Scientist: The target is large ribosomal subunit protein uL24 from Francisella tularensis subsp. holarctica: MNRLKKGDDVIVIAGKDKGRRGVVKSFAKGGSLVLVEGINIVKKHIKPNPNRGIEGGVVEKELPVDASNVAIFNPATEKADRVGYKFVDEKKVRYFKSNGELVDL

The starting minibinder is: DSEEERERITERLIERMMRAVEQGDAEDFIRAIRELERVSDEVIEVFMYVWDRLAGEGRGYIFFSFLDEYFELEQ

Modelled complex:
């Protein structure tokens, strides 16, 4: 299980966008596909075609990436990190493994 | 062999996705994605391939609309 959630600040650790950061938008395929803002951007220039109602311009959007290619970003260490679970007051909470700080404040 | 069969099925699923966009059939597009997930380890590469072909035909917006719908259903 990838311990990421929507809204997490993540960094790409493999592939063409390695080193880039973004915020998780959504998941698919049981969590193995992830959409991350600004990551795996595709774009295409579309020529105008008034006969078909096509104005033209640049089509640009995120495609998903493999969840194994991203990791939680630890803002205190400014590096990729791992998420651990522990219990606080009988609630399961996420923490950054490198420094023990809670992911969700 | 199962690898060659999976590649053949993947090719058919790509064509199915292309037809679903042409026909405006988001449901069939999503069904093709789900079958693709079952037989292929290269789902993202297939998405990029299908997008590139559809965007070249001016249908990139339709592809993204259907893909957005897929992600909404997977929430």
């Amino acid at each position: 299980m990838n311990r990421l959630k929507k809204g997490d600040d993540v960094i790409v650790i493999a592939g063409k966008d390695k080193g880039r950061r973004g915020v998780v938008k959504s998941f698919a395929k049981g969590g193995s596909l992830v959409l991350v803002e600004g990551i795996n951007i595709v774009k295409k220039h579309i020529k105008p075609n008034p006969n078909r109602g096509i104005e033209g311009g640049v089509v640009e959007k995120e495609l998903p990436v493999d969840a194994s290619n991203v990791a939680i970003f630890n803002p205190a260490t400014e590096k990729a990190d791992r998420v651990g679970y522990k219990f606080v007051d009988e609630k399961k909470v996420r923490y950054f493994k490198s420094n023990g700080e809670l992911v969700d404040l | 062999d199962s690898e060659e069969e999976r590649e053949r099925i993947t090719e058919r699923l790509i064509e199915r996705m292309m037809r679903a966009v042409e026909q405006g059939d988001a449901e069939d597009f999503i069904r093709a994605i789900r079958e693709l997930e079952r037989v292929s380890d290269e789902v993202i590469e297939v998405f990029m391939y299908v997008w590139d072909r559809l965007a070249g035909e001016g249908r990139g917006y339709i592809f993204f609309s259907f893909l957005d719908e897929y992600f909404e259903l997977e929430q």

Colleague: Every structure and binding effect we discuss is computed, not measured.

Scientist: The first design swaps the binder's glycine 56 to aspartate, in helix 3. The glycine only grazes the target's Lys44. What happens?

Colleague: The swap is predicted to boost binding, and this design becomes the template for further swaps. Asp56 rests against Lys44 and forms a salt bridge with it, a charge pairing that probably explains the gain.

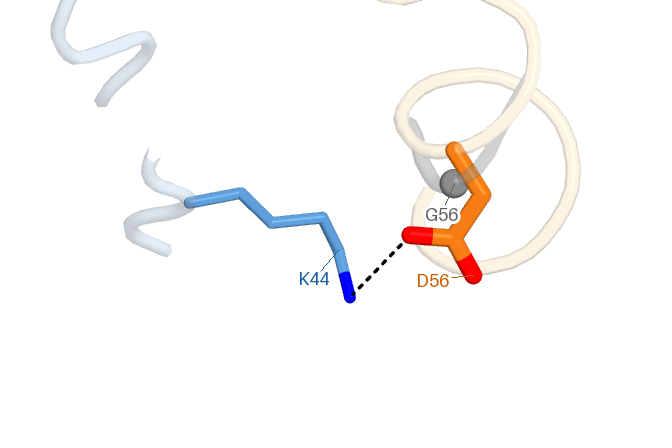
Glycine 56 to aspartate beside target Lys44, with the old residue in gray, the new in orange and the target's in blue. The close-ups each come from a single predicted structure, whose polar contacts are dashed; the text goes by what most predictions agree on, which may be fewer bonds.

Scientist: In helix 2, the binder's Glu37 lies against target Lys29. What about glutamate 37 to aspartate?

Colleague: That design is predicted to bind worse, so Glu37 stays. Asp37 forms a salt bridge with Lys29, but binder Gln75 loses its hydrogen bond to the backbone of target Phe27, and binder Arg59 comes close to the target's similarly charged Arg52. Those costs may outweigh the new bridge.

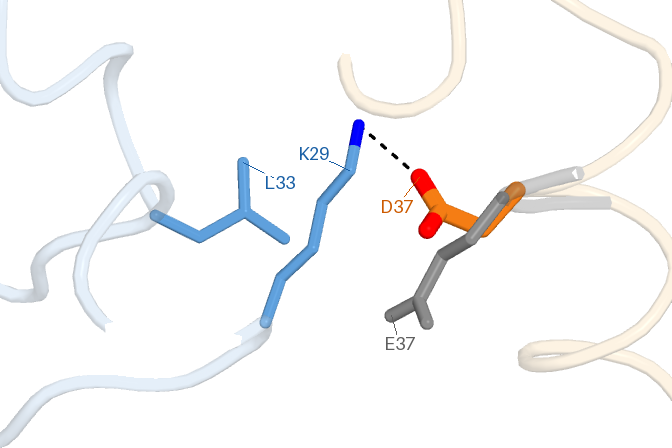
Glutamate 37 to aspartate, with target Lys29 and Leu33.

Scientist: Binder Trp51, in helix 3, touches the target's Val42, Lys43 and Lys44. How does tryptophan 51 to phenylalanine fare?

Colleague: It is predicted to improve binding and joins the template. Phe51 keeps Val42 and Lys44 and trades Lys43 for target Val59, while binder Tyr61 gains a hydrogen bond to the backbone of target Val58. The smaller ring seems to fit these strands more snugly.

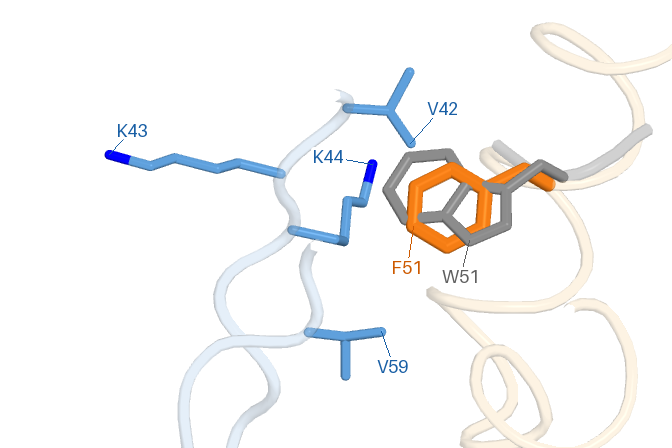
Tryptophan 51 to phenylalanine among target Val42, Lys43, Lys44 and Val59.

Scientist: Back beside target Lys29, what does glutamate 37 to tryptophan do?

Colleague: It is predicted to impair binding severely, and the template is unchanged. No reliable bound arrangement emerges, so there are no contacts to explain the result.

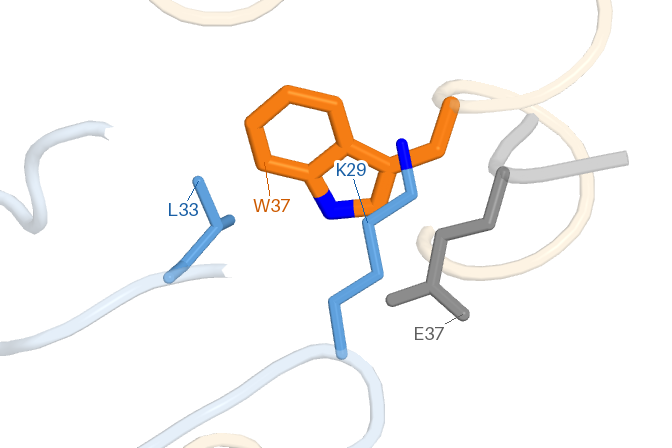
Glutamate 37 to tryptophan, with target Lys29 and Leu33.

Scientist: The binder's Phe47, in helix 3, leans on target Pro64. Suppose we swap phenylalanine 47 to methionine.

Colleague: That is predicted to diminish binding, so Phe47 remains. Met47 still reaches Pro64, and binder Met48 picks up target Val42. A flat aromatic face probably suits the proline ring better than a flexible chain does.

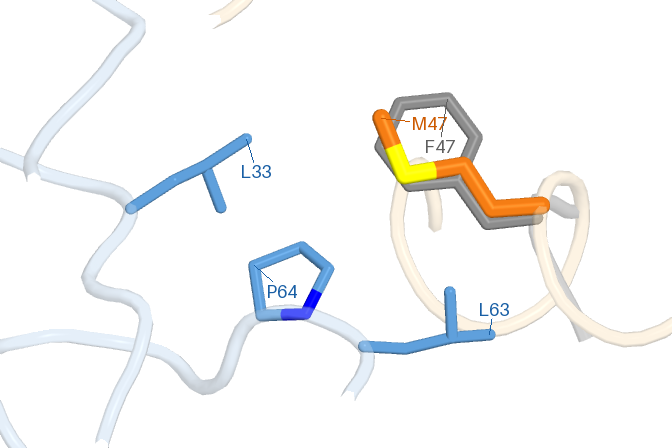
Phenylalanine 47 to methionine near target Leu33, Leu63 and Pro64.

Scientist: In helix 4, binder Phe71 covers the target's Ser26, Phe27, Ala28, Leu35 and Pro64. And phenylalanine 71 to methionine?

Colleague: The design is predicted to bind worse and is set aside. Met71 no longer touches Ser26 or Leu35, binder Met48 leaves target Leu63, and binder Glu74 loses its hydrogen bond to the backbone of target Lys29. This broad patch appears to need the ring's width.

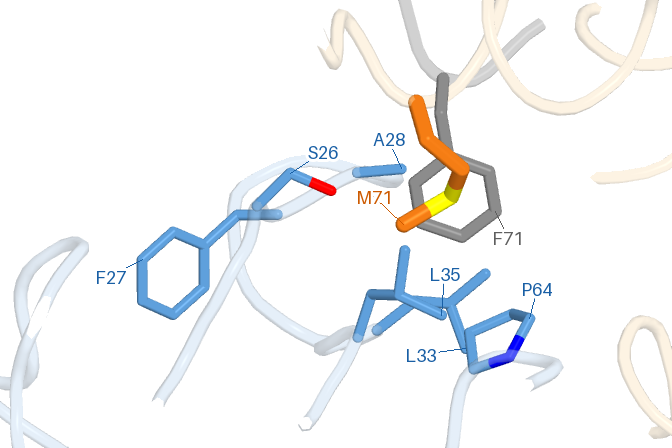
Phenylalanine 71 to methionine, with target Ser26, Phe27, Ala28, Leu33, Leu35 and Pro64.

Scientist: Binder Met48, in helix 3, sits against target Leu63. What comes of methionine 48 to lysine?

Colleague: The swap is predicted to diminish binding sharply, so the template holds. Lys48 touches Leu63 and also target Val42, so lost packing does not explain it. A positive charge against nonpolar side chains, on a target rich in lysine, is plausibly costly.

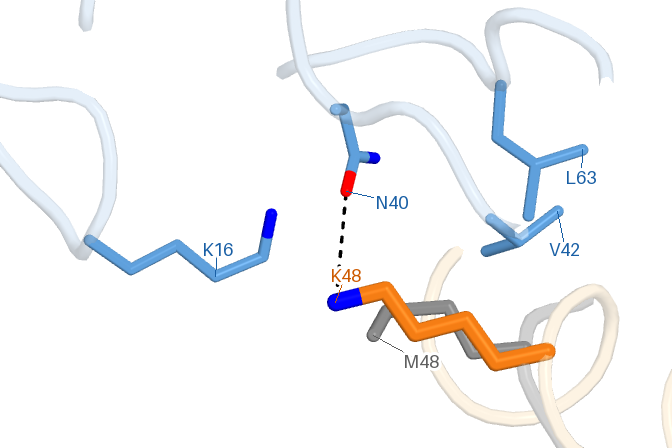
Methionine 48 to lysine near target Lys16, Asn40, Val42 and Leu63.

Scientist: From helix 4, binder Phe64 contacts the target's Val42, Val59, Lys61 and Leu63. What about phenylalanine 64 to isoleucine?

Colleague: It is predicted to impair binding and is not kept. Ile64 misses Val42 and Leu63, probably for lack of reach. Binder Asp56 and Tyr61 also lose their salt bridge and hydrogen bond, respectively, and new contacts around target Lys29 and Leu33 apparently fail to compensate.

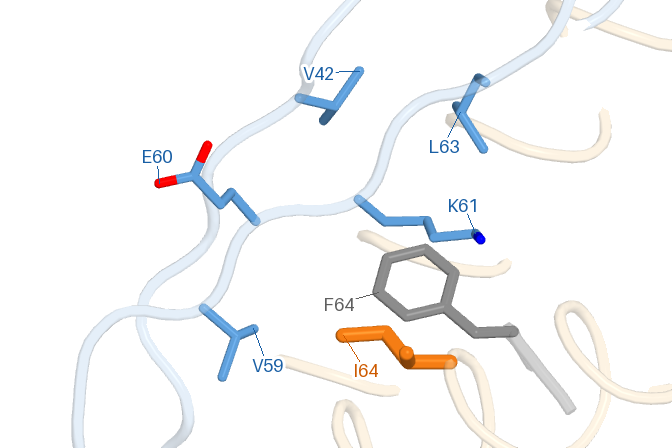
Phenylalanine 64 to isoleucine, with target Val42, Val59, Lys61 and Leu63.

Scientist: The template's Phe51 nestles among target Val42, Lys44 and Val59. How about phenylalanine 51 to tyrosine?

Colleague: That design is predicted to bind far worse, so Phe51 stays. The binder cannot be placed on the target with confidence. The added hydroxyl may be poorly tolerated beside the valines, but no contacts confirm that.

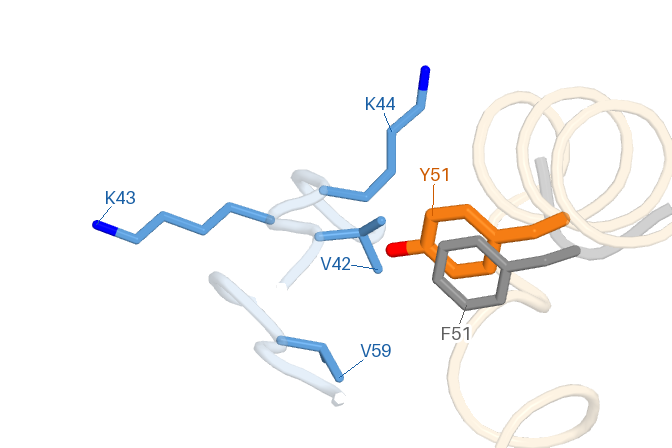
Phenylalanine 51 to tyrosine, with target Val42, Lys43, Lys44 and Val59.

Scientist: And phenylalanine 64 to methionine, where the binder's ring spans target Val42, Val59, Lys61 and Leu63?

Colleague: The swap is predicted to diminish binding, leaving Phe64 in place. Like isoleucine, methionine keeps only Val59 and Lys61, and binder Phe71 also slips off target Ser26. Being hydrophobic seems insufficient here without the ring's shape.

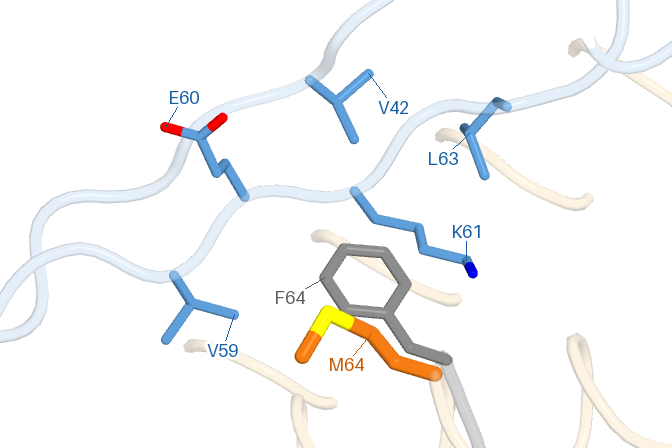
Phenylalanine 64 to methionine, with target Val42, Val59, Lys61 and Leu63.

Scientist: What if the binder's helix 3 ring on target Pro64 changes, with phenylalanine 47 to histidine?

Colleague: That is predicted to impair binding greatly, and it is dropped. His47 leaves Pro64 and merely brushes target Leu63. Some contacts appear elsewhere, but binder Phe71 loses target Phe27, and binder Glu74 loses target Ala28 and Lys29. A smaller, polar ring is probably a poor match for this nonpolar spot.

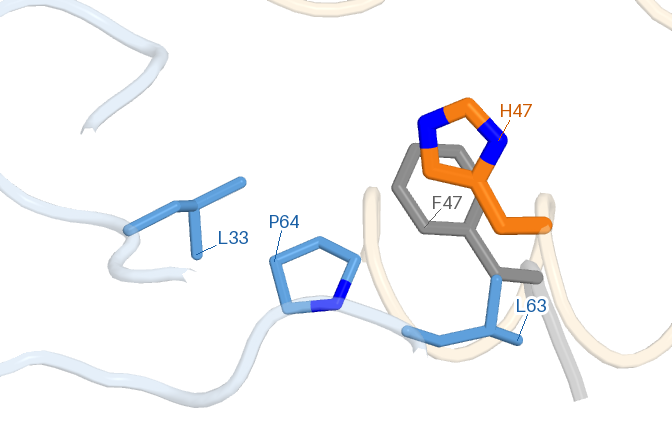
Phenylalanine 47 to histidine near target Leu33, Leu63 and Pro64.

Scientist: Glutamate 37 to arginine reverses the binder's charge next to target Lys29. What follows?

Colleague: The design is predicted to bind much worse, so Glu37 remains. Arg37 hydrogen bonds to the target's Ser32 and Lys29 backbone and touches its Leu33, but binder Tyr61 and Glu74 lose their hydrogen bonds to the target backbone. A bulky positive group beside Lys29 may shift the binder unfavorably.

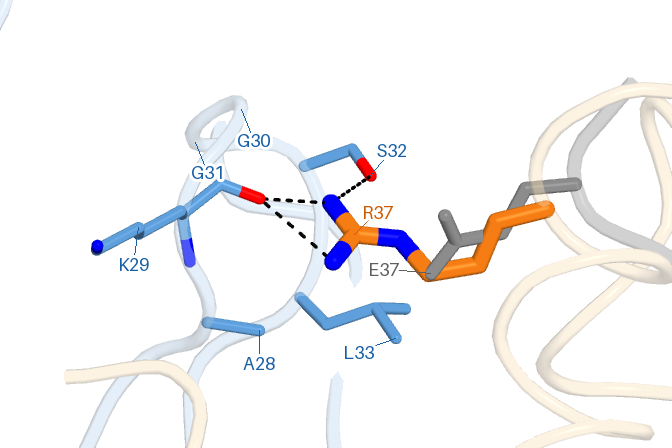
Glutamate 37 to arginine, with the target stretch from Ala28 to Leu33.

Scientist: Returning to the binder's methionine against target Leu63, what does methionine 48 to histidine give?

Colleague: It is predicted to boost binding, making this design the template. His48 retains Leu63 and adds a hydrogen bond to target Asn40. Unlike lysine, histidine is mostly neutral, so it likely supplies a polar partner without the cost of a charge.

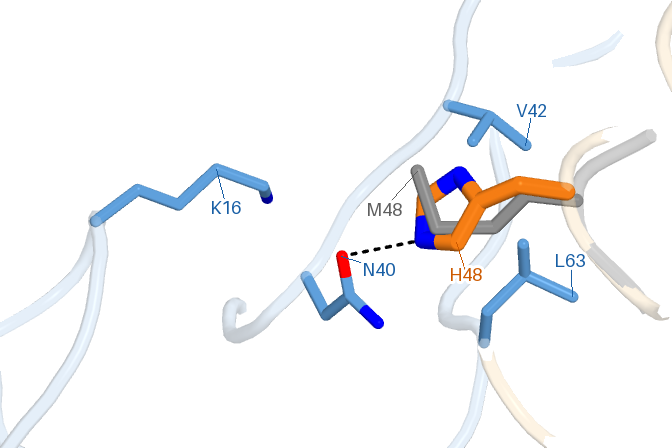
Methionine 48 to histidine near target Lys16, Asn40, Val42 and Leu63.

Scientist: Ser40, in a binder loop, hardly reaches target Lys29. What about serine 40 to threonine?

Colleague: The design is predicted to bind about as well, and the template keeps serine. Thr40 makes no lasting contact with the target, which probably explains the indifference.

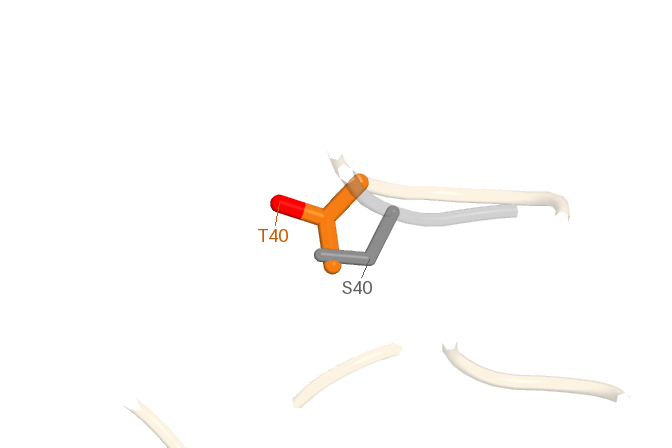
Serine 40 to threonine, with no target residue close enough to draw.

Scientist: Binder Leu73, in helix 4, has no stable target contact. And leucine 73 to alanine?

Colleague: That is predicted to leave binding essentially unchanged, so Leu73 stays. Ala73 does not engage the target either. Binder Asp52 loses a salt bridge with target Lys44, apparently at little cost.

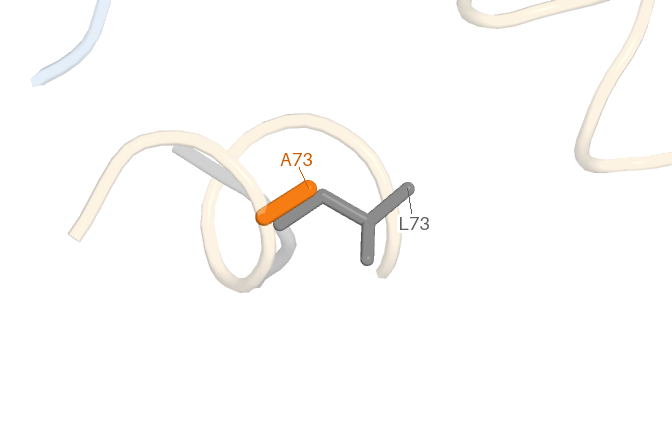
Leucine 73 to alanine, with no target residue near enough to show.

Scientist: The binder's terminal Gln75 hydrogen bonds to the backbone of target Phe27. How does glutamine 75 to isoleucine fare?

Colleague: It is predicted to diminish binding steeply and is not adopted. Ile75 finds no steady partner, and binder Phe64 loses touch with target Glu62. Isoleucine's side chain cannot hydrogen bond, so the swap probably unfastens this end of the binder.

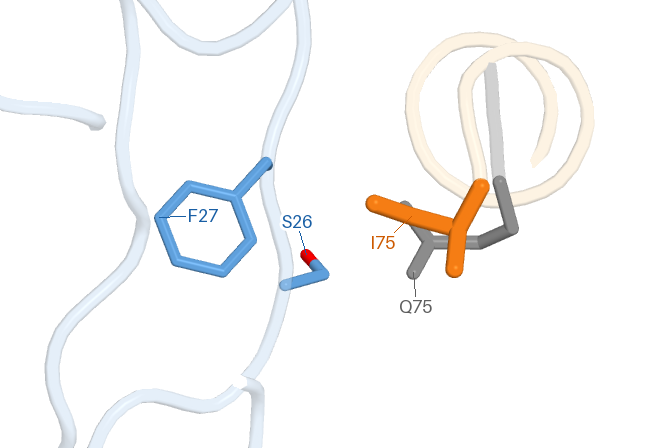
Glutamine 75 to isoleucine beside target Ser26 and Phe27.

Scientist: Which design comes out best overall?

Colleague: The one combining glycine 56 to aspartate, tryptophan 51 to phenylalanine and methionine 48 to histidine. It is predicted to bind far better than the start, with a confidently modelled interface.

Its sequence is: DSEEERERITERLIERMMRAVEQGDAEDFIRAIRELERVSDEVIEVFHYVFDRLADEGRGYIFFSFLDEYFELEQ

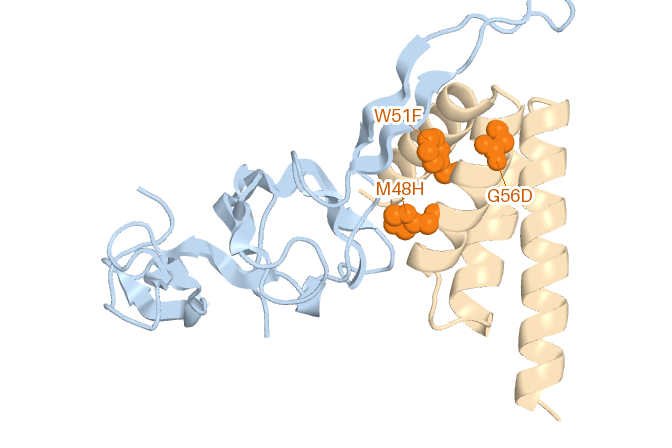
The whole final complex, with the target in pale blue, the binder in pale orange and the side chains that differ from the start as orange spheres.

Scientist: So what does this target want from a binder?

Colleague: The predictions favor an aromatic face on binder helices 3 and 4: Phe47 on target Pro64, Phe51 and Phe64 on target Val42 and Val59, and Phe71 across target Ser26 to Ala28, Leu35 and Pro64. Binder Ile44 also sits in this interface, though no swap tests it.

Around that core, they favor matched polar partners: binder Asp56 for target Lys44, binder His48 for target Asn40, and binder Gln75 for the backbone of target Phe27. Glutamate is the preferred residue among those tried at binder position 37, while positions 40 and 73 tolerate their swaps.

They disfavor replacing the binder's phenylalanines with aliphatic chains or more polar rings, putting tryptophan at 37 or 51, placing positive charge at 37 or 48, and removing the hydrogen-bonding side chain at 75.